The starting design was a nanobody set against a bacterial SnoaL-like domain-containing protein, lying mostly across its helices and loops.

Target sequence: MIIDEVADRFFAAIESGDTDALLALYAPDAVIWHNEDGTEQTVEQNLRVLRWLTRTVADLEYRDVRRIVHDGGFVQQHLLTGTLPDGEDLAIPAGLFVDVADDHIVRINEYVDSAHLRPLLTTRRTNR

Starting nanobody: QVQLVESGGGLVQPGGSLRLSCAASGFFGYLGSINWVRQPPGKGLEWVSGISIYVDVTVYADSVEGRFTIIRDNDKKMVYLQMTSLKTEDTAVYYCAKDEAGGFYDDVDELDHEGQGTQVTVSS

In silico complex, binder last:
């Protein structure tokens, strides 16, 4: 696979909630880092987050994608949109630095403003 | 790793108050949270309340909203559950639990709780 195809498959798998595809795209020892906490998630920890996200938000879509591919991976900015359980719109601008080796994601550094995450944390989850 | 130790339970009369404490260390994940869950006698776990680690958000189960307050003290690495207007149906073992995935009310079976819990008994 070329790096651009790895990226396309990764974001499409999130949009569809395909955690088996996500697992297959990660290297086993991949690291996912976010600017807010300064800590590093394992693949298992990150997949729990993404599974929750895809169950919680309807119609997840990566919009306004601007991607730059380089020899070691890609850089992307985008707007993640969807519909929260209470009917409100979600809109999260983000920037990502992604390292790719041997057709697998080995590291993600993701930058978000926590103010954009707040609606996810305040939305009411129904009937669990 | 997150390590969770609960304390502060006891026997109170209906209408009484208690404050539960959870020593919570090793925070992780940008959507991470610390939650209180409870197990009433003879029943399964139910989620009570949650507080985000990194975003200033608190959430409550409908049955406790307005009566319980969850509080985080990051300097002391503590999370508290202040309970007021206690009812007999609040009788349970209360556990402090972590959520690495995001949100405060994921399936309680996916929450990590390793403490022995703290007993709250509300009885006349």
């Amino acid at each position: 696979m070329i790096i651009d195809e790895v990226a396309d498959r990764f974001f499409a798998a999130i949009e569809s909630g395909d955690t088996d595809a996500l697992l297959a795209l990660y290297a086993p020892d991949a690291v996912i880092w976010h600017n807010e906490d300064g800590t590093e998630q394992t693949v298992e920890q990150n997949l729990r987050v993404l599974r929750w996200l895809t169950r919680t938000v309807a119609d997840l879509e990566y919009r306004d994608v601007r991607r730059i591919v380089h020899d070691g991976g890609f850089v992307q900015q985008h707007l993640l949109t969807g519909t929260l359980p209470d009917g409100e719109d979600l809109a999260i601008p983000a920037g990502l630095f992604v390292d790719v080796a041997d057709d697998h994601i080995v590291r993600i550094n993701e930058y978000v403003d926590s103010a954009h995450l707040r609606p996810l944390l305040t939305t009411r989850r129904t009937n669990r | 790793q997150v390590q969770l130790v609960e304390s502060g339970g006891g026997l109170v009369q209906p209408g009484g108050s208690l404050r539960l404490s959870c020593a919570a260390s090793g925070f992780f994940g940008y959507l991470g949270s610390i939650n209180w869950v409870r197990q009433p006698p003879g029943k399964g776990l139910e989620w009570v309340s949650g507080i985000s680690i990194y975003v200033d958000v608190t959430v409550y189960a409908d049955s406790v909203e307005g009566r319980f307050t969850i509080i985080r003290d990051n300097d002391k690495k503590m999370v508290y559950l202040q309970m007021t207007s206690l009812k007999t149906e609040d009788t349970a073992v209360y556990y402090c639990a972590k959520d690495e995935a995001g949100g405060f009310y994921d399936d309680v079976d996916e929450l990590d709780h390793e403490g022995q819990g703290t007993q709250v008994t509300v009885s006349s």

Numbering ran sequentially along each chain, not by an antibody scheme. Binder Tyr30 lay against target His34, Asp37, Val49 and Leu117, while binder Leu31, Val55 and Val57 gathered around target Leu121. Binder Glu100, Asp106 and Glu110 paired with target Arg48, Arg125 and Arg55, respectively. All structures and changes in binding were computed, not measured.

The first design combined p.Tyr54Ile and p.Tyr105Ser. Tyr54 had rested on target Asp37, and Tyr105 on target Arg124 and Arg125. The bottom line was improved predicted binding, and this became the working design. The pose shifted: Ile54 met target Glu36 and Leu121, Ser105 kept target Arg125, and binder Asp99 and Phe104 gained bonds to target Arg125 and Thr123, respectively. Smaller side chains may have let the loops resettle, though neither mutation could be credited alone.

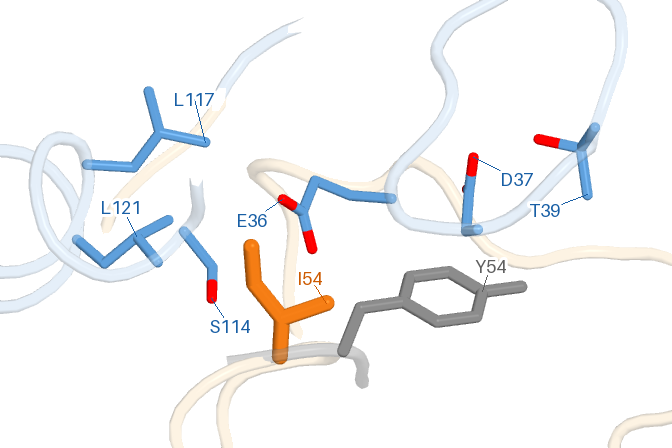
The p.Tyr54Ile site, with the old side chain gray, the new one orange and target residues including Glu36, Asp37 and Leu121 blue. Throughout, dashed lines are the polar contacts of just the one model drawn; some don't hold up in repeat predictions, and the text doesn't count them.

Next, p.Val55Glu replaced a valine that touched target Arg118 and Leu121. The modelled interface was likely better than that of the working design, and the mutation was kept. Glu55 preserved those contacts, adding a salt bridge to target Arg118 and a hydrogen bond to target Ser114. Glutamate probably suited the site because its carbon stem could pack while its carboxylate reached polar partners.

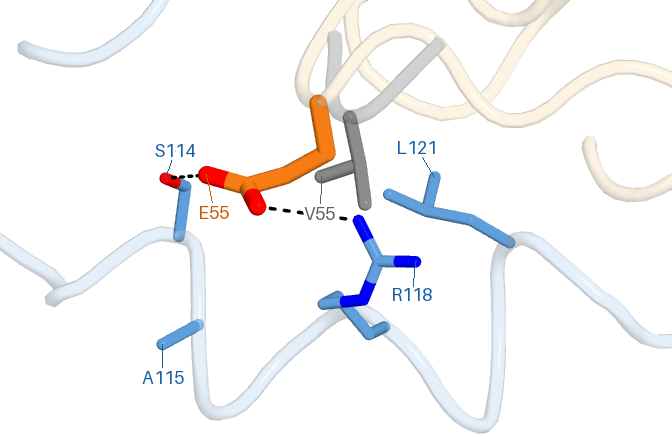
The p.Val55Glu site with target Ser114, Arg118 and Leu121.

The mutation p.Ala101Leu enlarged a side chain resting on target Trp52. Predicted affinity went up, and leucine was carried forward. It reached target Arg48 and Arg125 as well as Trp52, plausibly burying more of the indole ring and the arginine stems than a methyl group could.

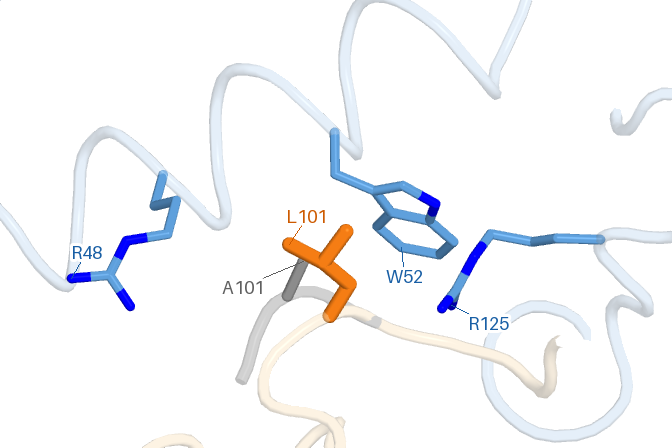
The p.Ala101Leu site with target Arg48, Trp52 and Arg125.

With p.Gly29Ser, a side chain was added where glycine had only grazed target Asp37 and Gln41. Relative to the working design, this left the predicted association about the same, and Gly29 stayed. Serine brushed those residues and target Val49, apparently too lightly to matter.

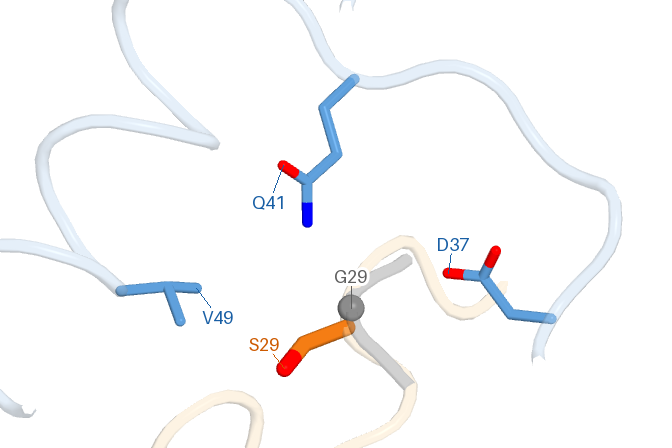
The p.Gly29Ser site with target Asp37, Gln41 and Val49.

Then p.Leu31Ile reshaped a residue nestled among target Leu117, Leu120 and Leu121. The prediction came down to poorer binding, so Leu31 remained. Isoleucine kept target Leu121 and gained Val49, but lost the other two leucines. Branching nearer the backbone probably fitted this hydrophobic patch less well.

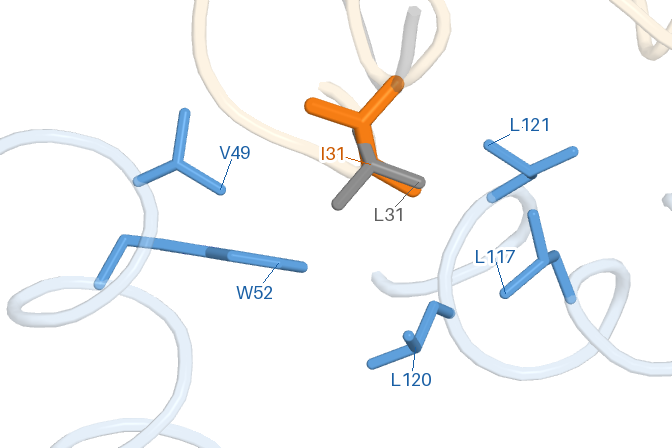
The p.Leu31Ile site with target Val49, Leu117, Leu120 and Leu121.

The mutation p.Asp106Glu lengthened an acid that skimmed target Arg125, Thr126 and Asn127. The computed interface was roughly equal to that of the working design, which was retained. Glu106 formed a salt bridge with target Arg124, perhaps too exposed to water to yield a net gain.

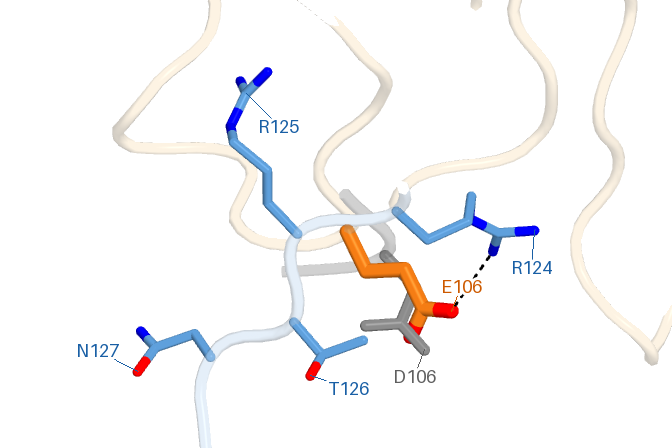
The p.Asp106Glu site with target Arg124 through Asn127.

Another design paired p.Gly29Ser with p.Ile53Arg. Gly29 had lain at the edge of target Asp37 and Gln41, and Ile53 had no lasting partner. Expected affinity rose, and both mutations entered the working design. Arg53 formed a salt bridge with target Asp37, and binder Phe28 gained target Gln41 and Arg48, although binder Leu101 lost Arg48. Since Ser29 alone had changed little, the new charge pair was the likelier cause.

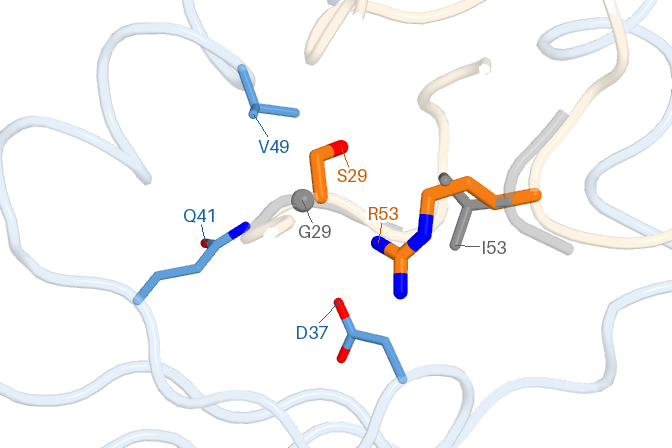
The p.Gly29Ser and p.Ile53Arg sites with target Asp37, Gln41 and Val49.

Next came p.Tyr30Trp with p.Ser105Arg. Tyr30 had contacted target His34, Glu36, Asp37 and Leu117, and Ser105 had touched target Arg125. Together they weakened the modelled association and were dropped. Trp30 added target Val112 and Arg105 stayed against target Arg125, while binder Phe28 lost target Arg48. The larger ring or the meeting of two positive charges could have been responsible.

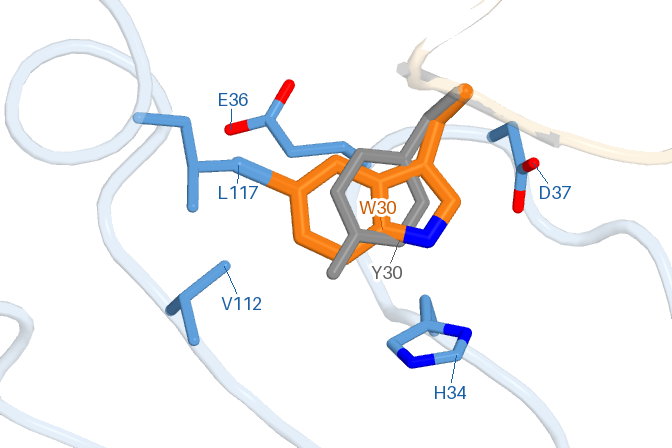
The p.Tyr30Trp site with target His34, Glu36, Asp37, Val112 and Leu117.

The pair p.Gly102Phe and p.Asp106Ala replaced a glycine whose backbone hydrogen-bonded to target Arg125 and an aspartate just within reach of target Asn127. The bottom line was far poorer predicted binding, and neither was kept. Phe102 retained the bond and touched target Trp52, Leu53, Thr56, Leu120 and Thr123, while Ala106 grazed target Arg125. However, binder Leu31 lost target Leu120, and binder Phe28 lost target Arg48. The ring may have disturbed existing packing, although its effect was not separated from the loss of the acid.

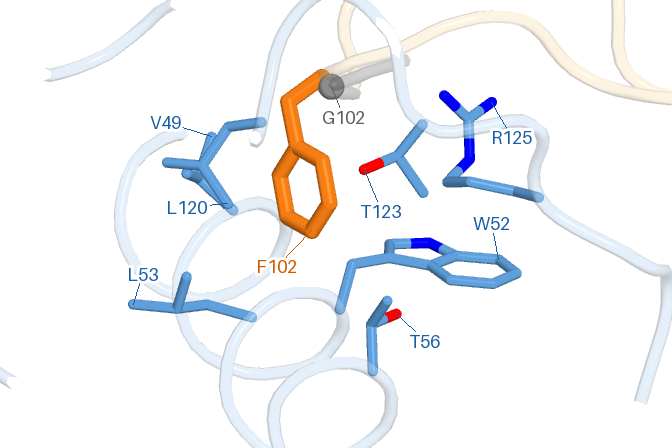
The p.Gly102Phe site with target residues including Trp52, Leu120 and Arg125.

The mutation p.Asp106Glu was then tried on the newer working design, where Asp106 only brushed target Asn127. The predicted interface was about as good as before, and Asp106 stayed. Glutamate again bridged to target Arg124, suggesting that this peripheral pairing was worth little.

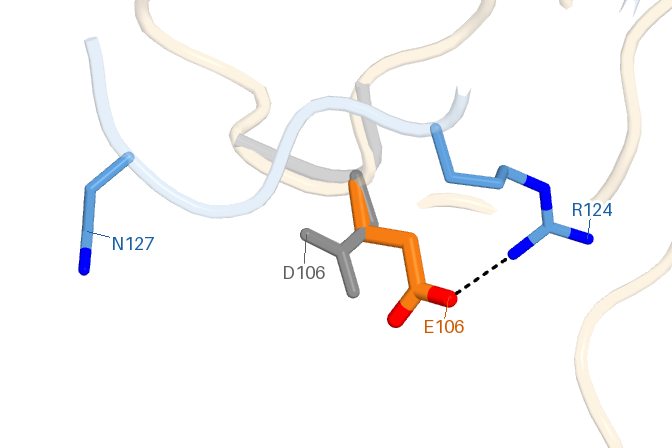
The p.Asp106Glu site with target Arg124 and Asn127.

With p.Arg53Ser, a short polar side chain replaced the arginine paired with target Asp37. Predicted affinity fell sharply, so Arg53 was retained. Serine found no steady partner, and binder Phe28 and Asp107 lost target Arg48 and Asn127, respectively. This single change isolated the importance of Arg53, whose salt bridge may also have steadied the wider pose.

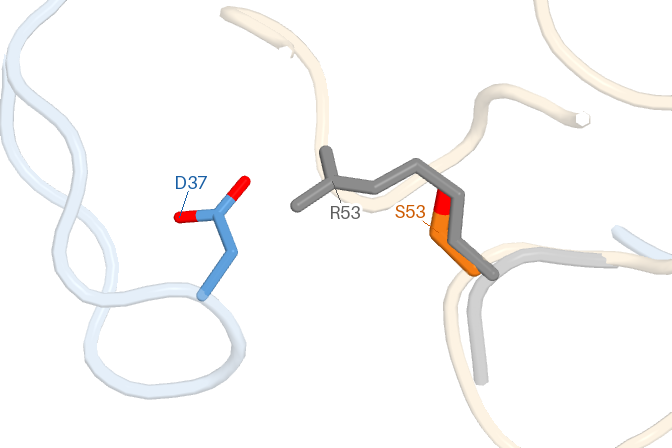
The p.Arg53Ser site with target Asp37.

Then p.Val57Tyr put an aromatic ring where valine had touched target Thr122. The computed association was essentially unaltered, and Val57 remained. Tyrosine added target Arg118 and Leu121, but binder Glu55 lost its hold on Arg118, salt bridge included. The gain and loss appeared to cancel.

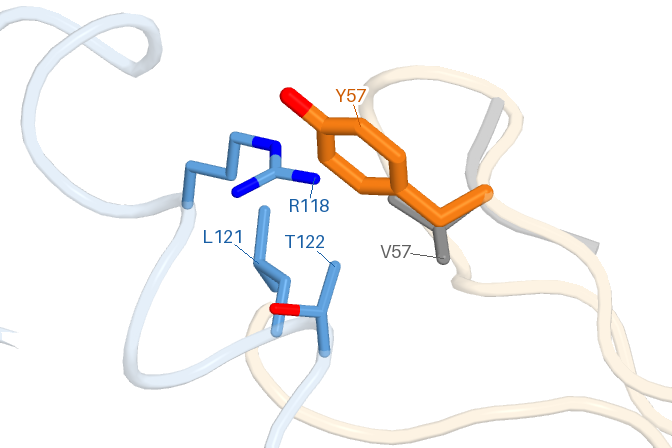
The p.Val57Tyr site with target Arg118, Leu121 and Thr122.

The design with p.Arg53Phe and p.Ile54Trp changed the arginine bridging to target Asp37 and the isoleucine lying on target Leu121. The prediction came down to much poorer binding, and both were discarded. Phe53 had no stable contact, Trp54 lay on target Asp37 instead of Leu121, and binder Glu55 lost target Ser114. Losing Arg53 could have sufficed, as with serine, so the effect of tryptophan remained unclear.

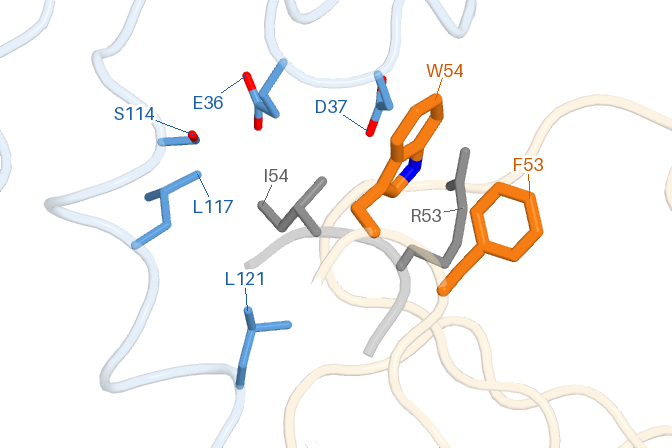
The p.Arg53Phe and p.Ile54Trp sites with target residues including Asp37, Ser114 and Leu121.

Next, p.Phe28Ile accompanied p.Gly103Ile. Phe28 had lain across target Gln41, Gln45 and Arg48, and Gly103 had shared a backbone hydrogen bond with target Leu120. The modelled interface was far worse than that of the working design, which stood. Ile28 merely grazed target Asp37. Ile103 met target Trp52, but backbone bonds from binder residues 102 to 104 were lost. Both the missing ring and a distorted glycine loop were plausible causes.

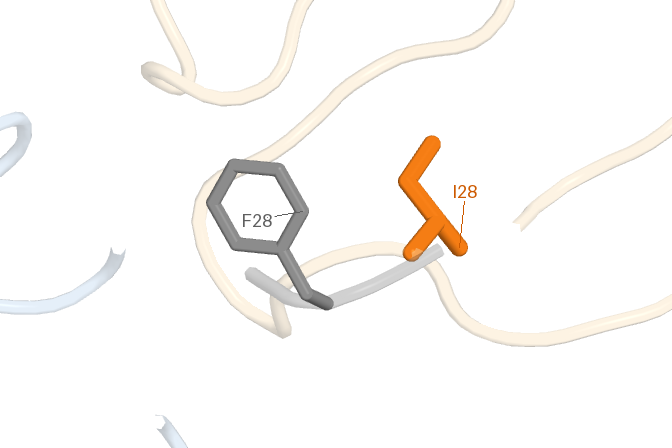
The p.Phe28Ile site, with the old binder laid onto the new pose and no target residue near enough to draw.

The mutation p.Ser105Tyr restored the original residue where serine touched target Arg125. Expected affinity went down, and Ser105 stayed. Tyrosine still contacted target Arg125, but binder Glu110 lost its salt bridge to it. A small residue probably left room for that pairing.

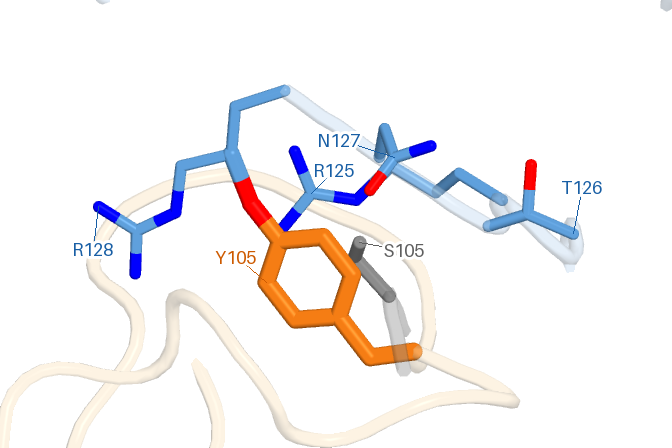
The p.Ser105Tyr site with target Arg125 through Arg128.

The pair p.Asp99Ile and p.Leu101Phe replaced an acid paired with target Arg125 and a leucine on target Trp52. Relative to the working design, it weakened the predicted association and was not adopted. Phe101 added target Arg48 and Val49, but Ile99 had no steady partner, binder Glu110 lost its bridge to target Arg125, and binder Gly103 lost its bond to target Leu120. Extra packing apparently failed to repay the polar losses, though neither mutation was tested alone.

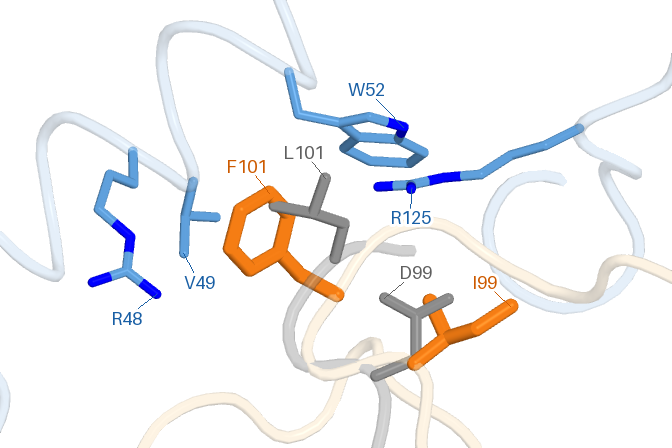
The p.Asp99Ile and p.Leu101Phe sites with target Arg48, Val49, Trp52 and Arg125.

The best design overall carried p.Gly29Ser, p.Ile53Arg, p.Tyr54Ile, p.Val55Glu, p.Ala101Leu and p.Tyr105Ser. It was predicted to bind far better than the start, with a confidently modelled interface.

Final nanobody: QVQLVESGGGLVQPGGSLRLSCAASGFFSYLGSINWVRQPPGKGLEWVSGISRIEDVTVYADSVEGRFTIIRDNDKKMVYLQMTSLKTEDTAVYYCAKDELGGFSDDVDELDHEGQGTQVTVSS

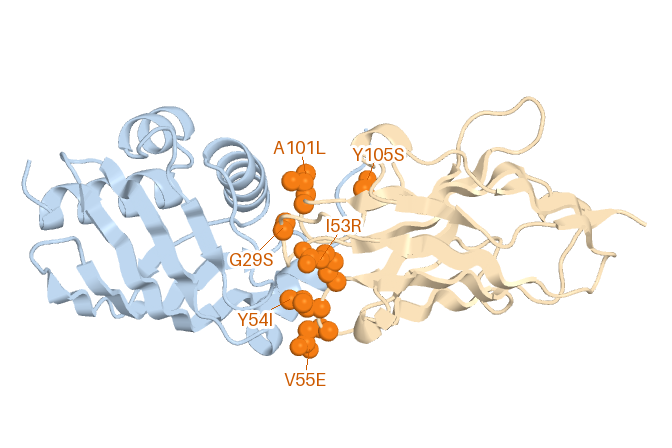
The final complex, with the target pale blue, the binder pale orange and side chains differing from the start as orange spheres.

For this target, the predictions favored well-placed complementary charges: binder Arg53 against target Asp37, and binder Glu55 against target Arg118 and Ser114. Around target Arg125, they favored a small serine at binder position 105 and, less directly, acids at 99 and 110. Leucine suited binder position 31, on the target's Leu117, Leu120 and Leu121 patch, and position 101, on target Trp52. Binder Phe28, Tyr30, Ile54 and the backbone-bonding Gly102 and Gly103 also appeared worth keeping, though that evidence came from paired mutations. The predictions argued against removing Arg53, putting isoleucine at 31 or adding bulk at 105, and probably against filling the glycine loop. New contacts brought no predicted gain when they lay at the rim, as at binder position 106, or displaced a neighbor's salt bridge, as at 57.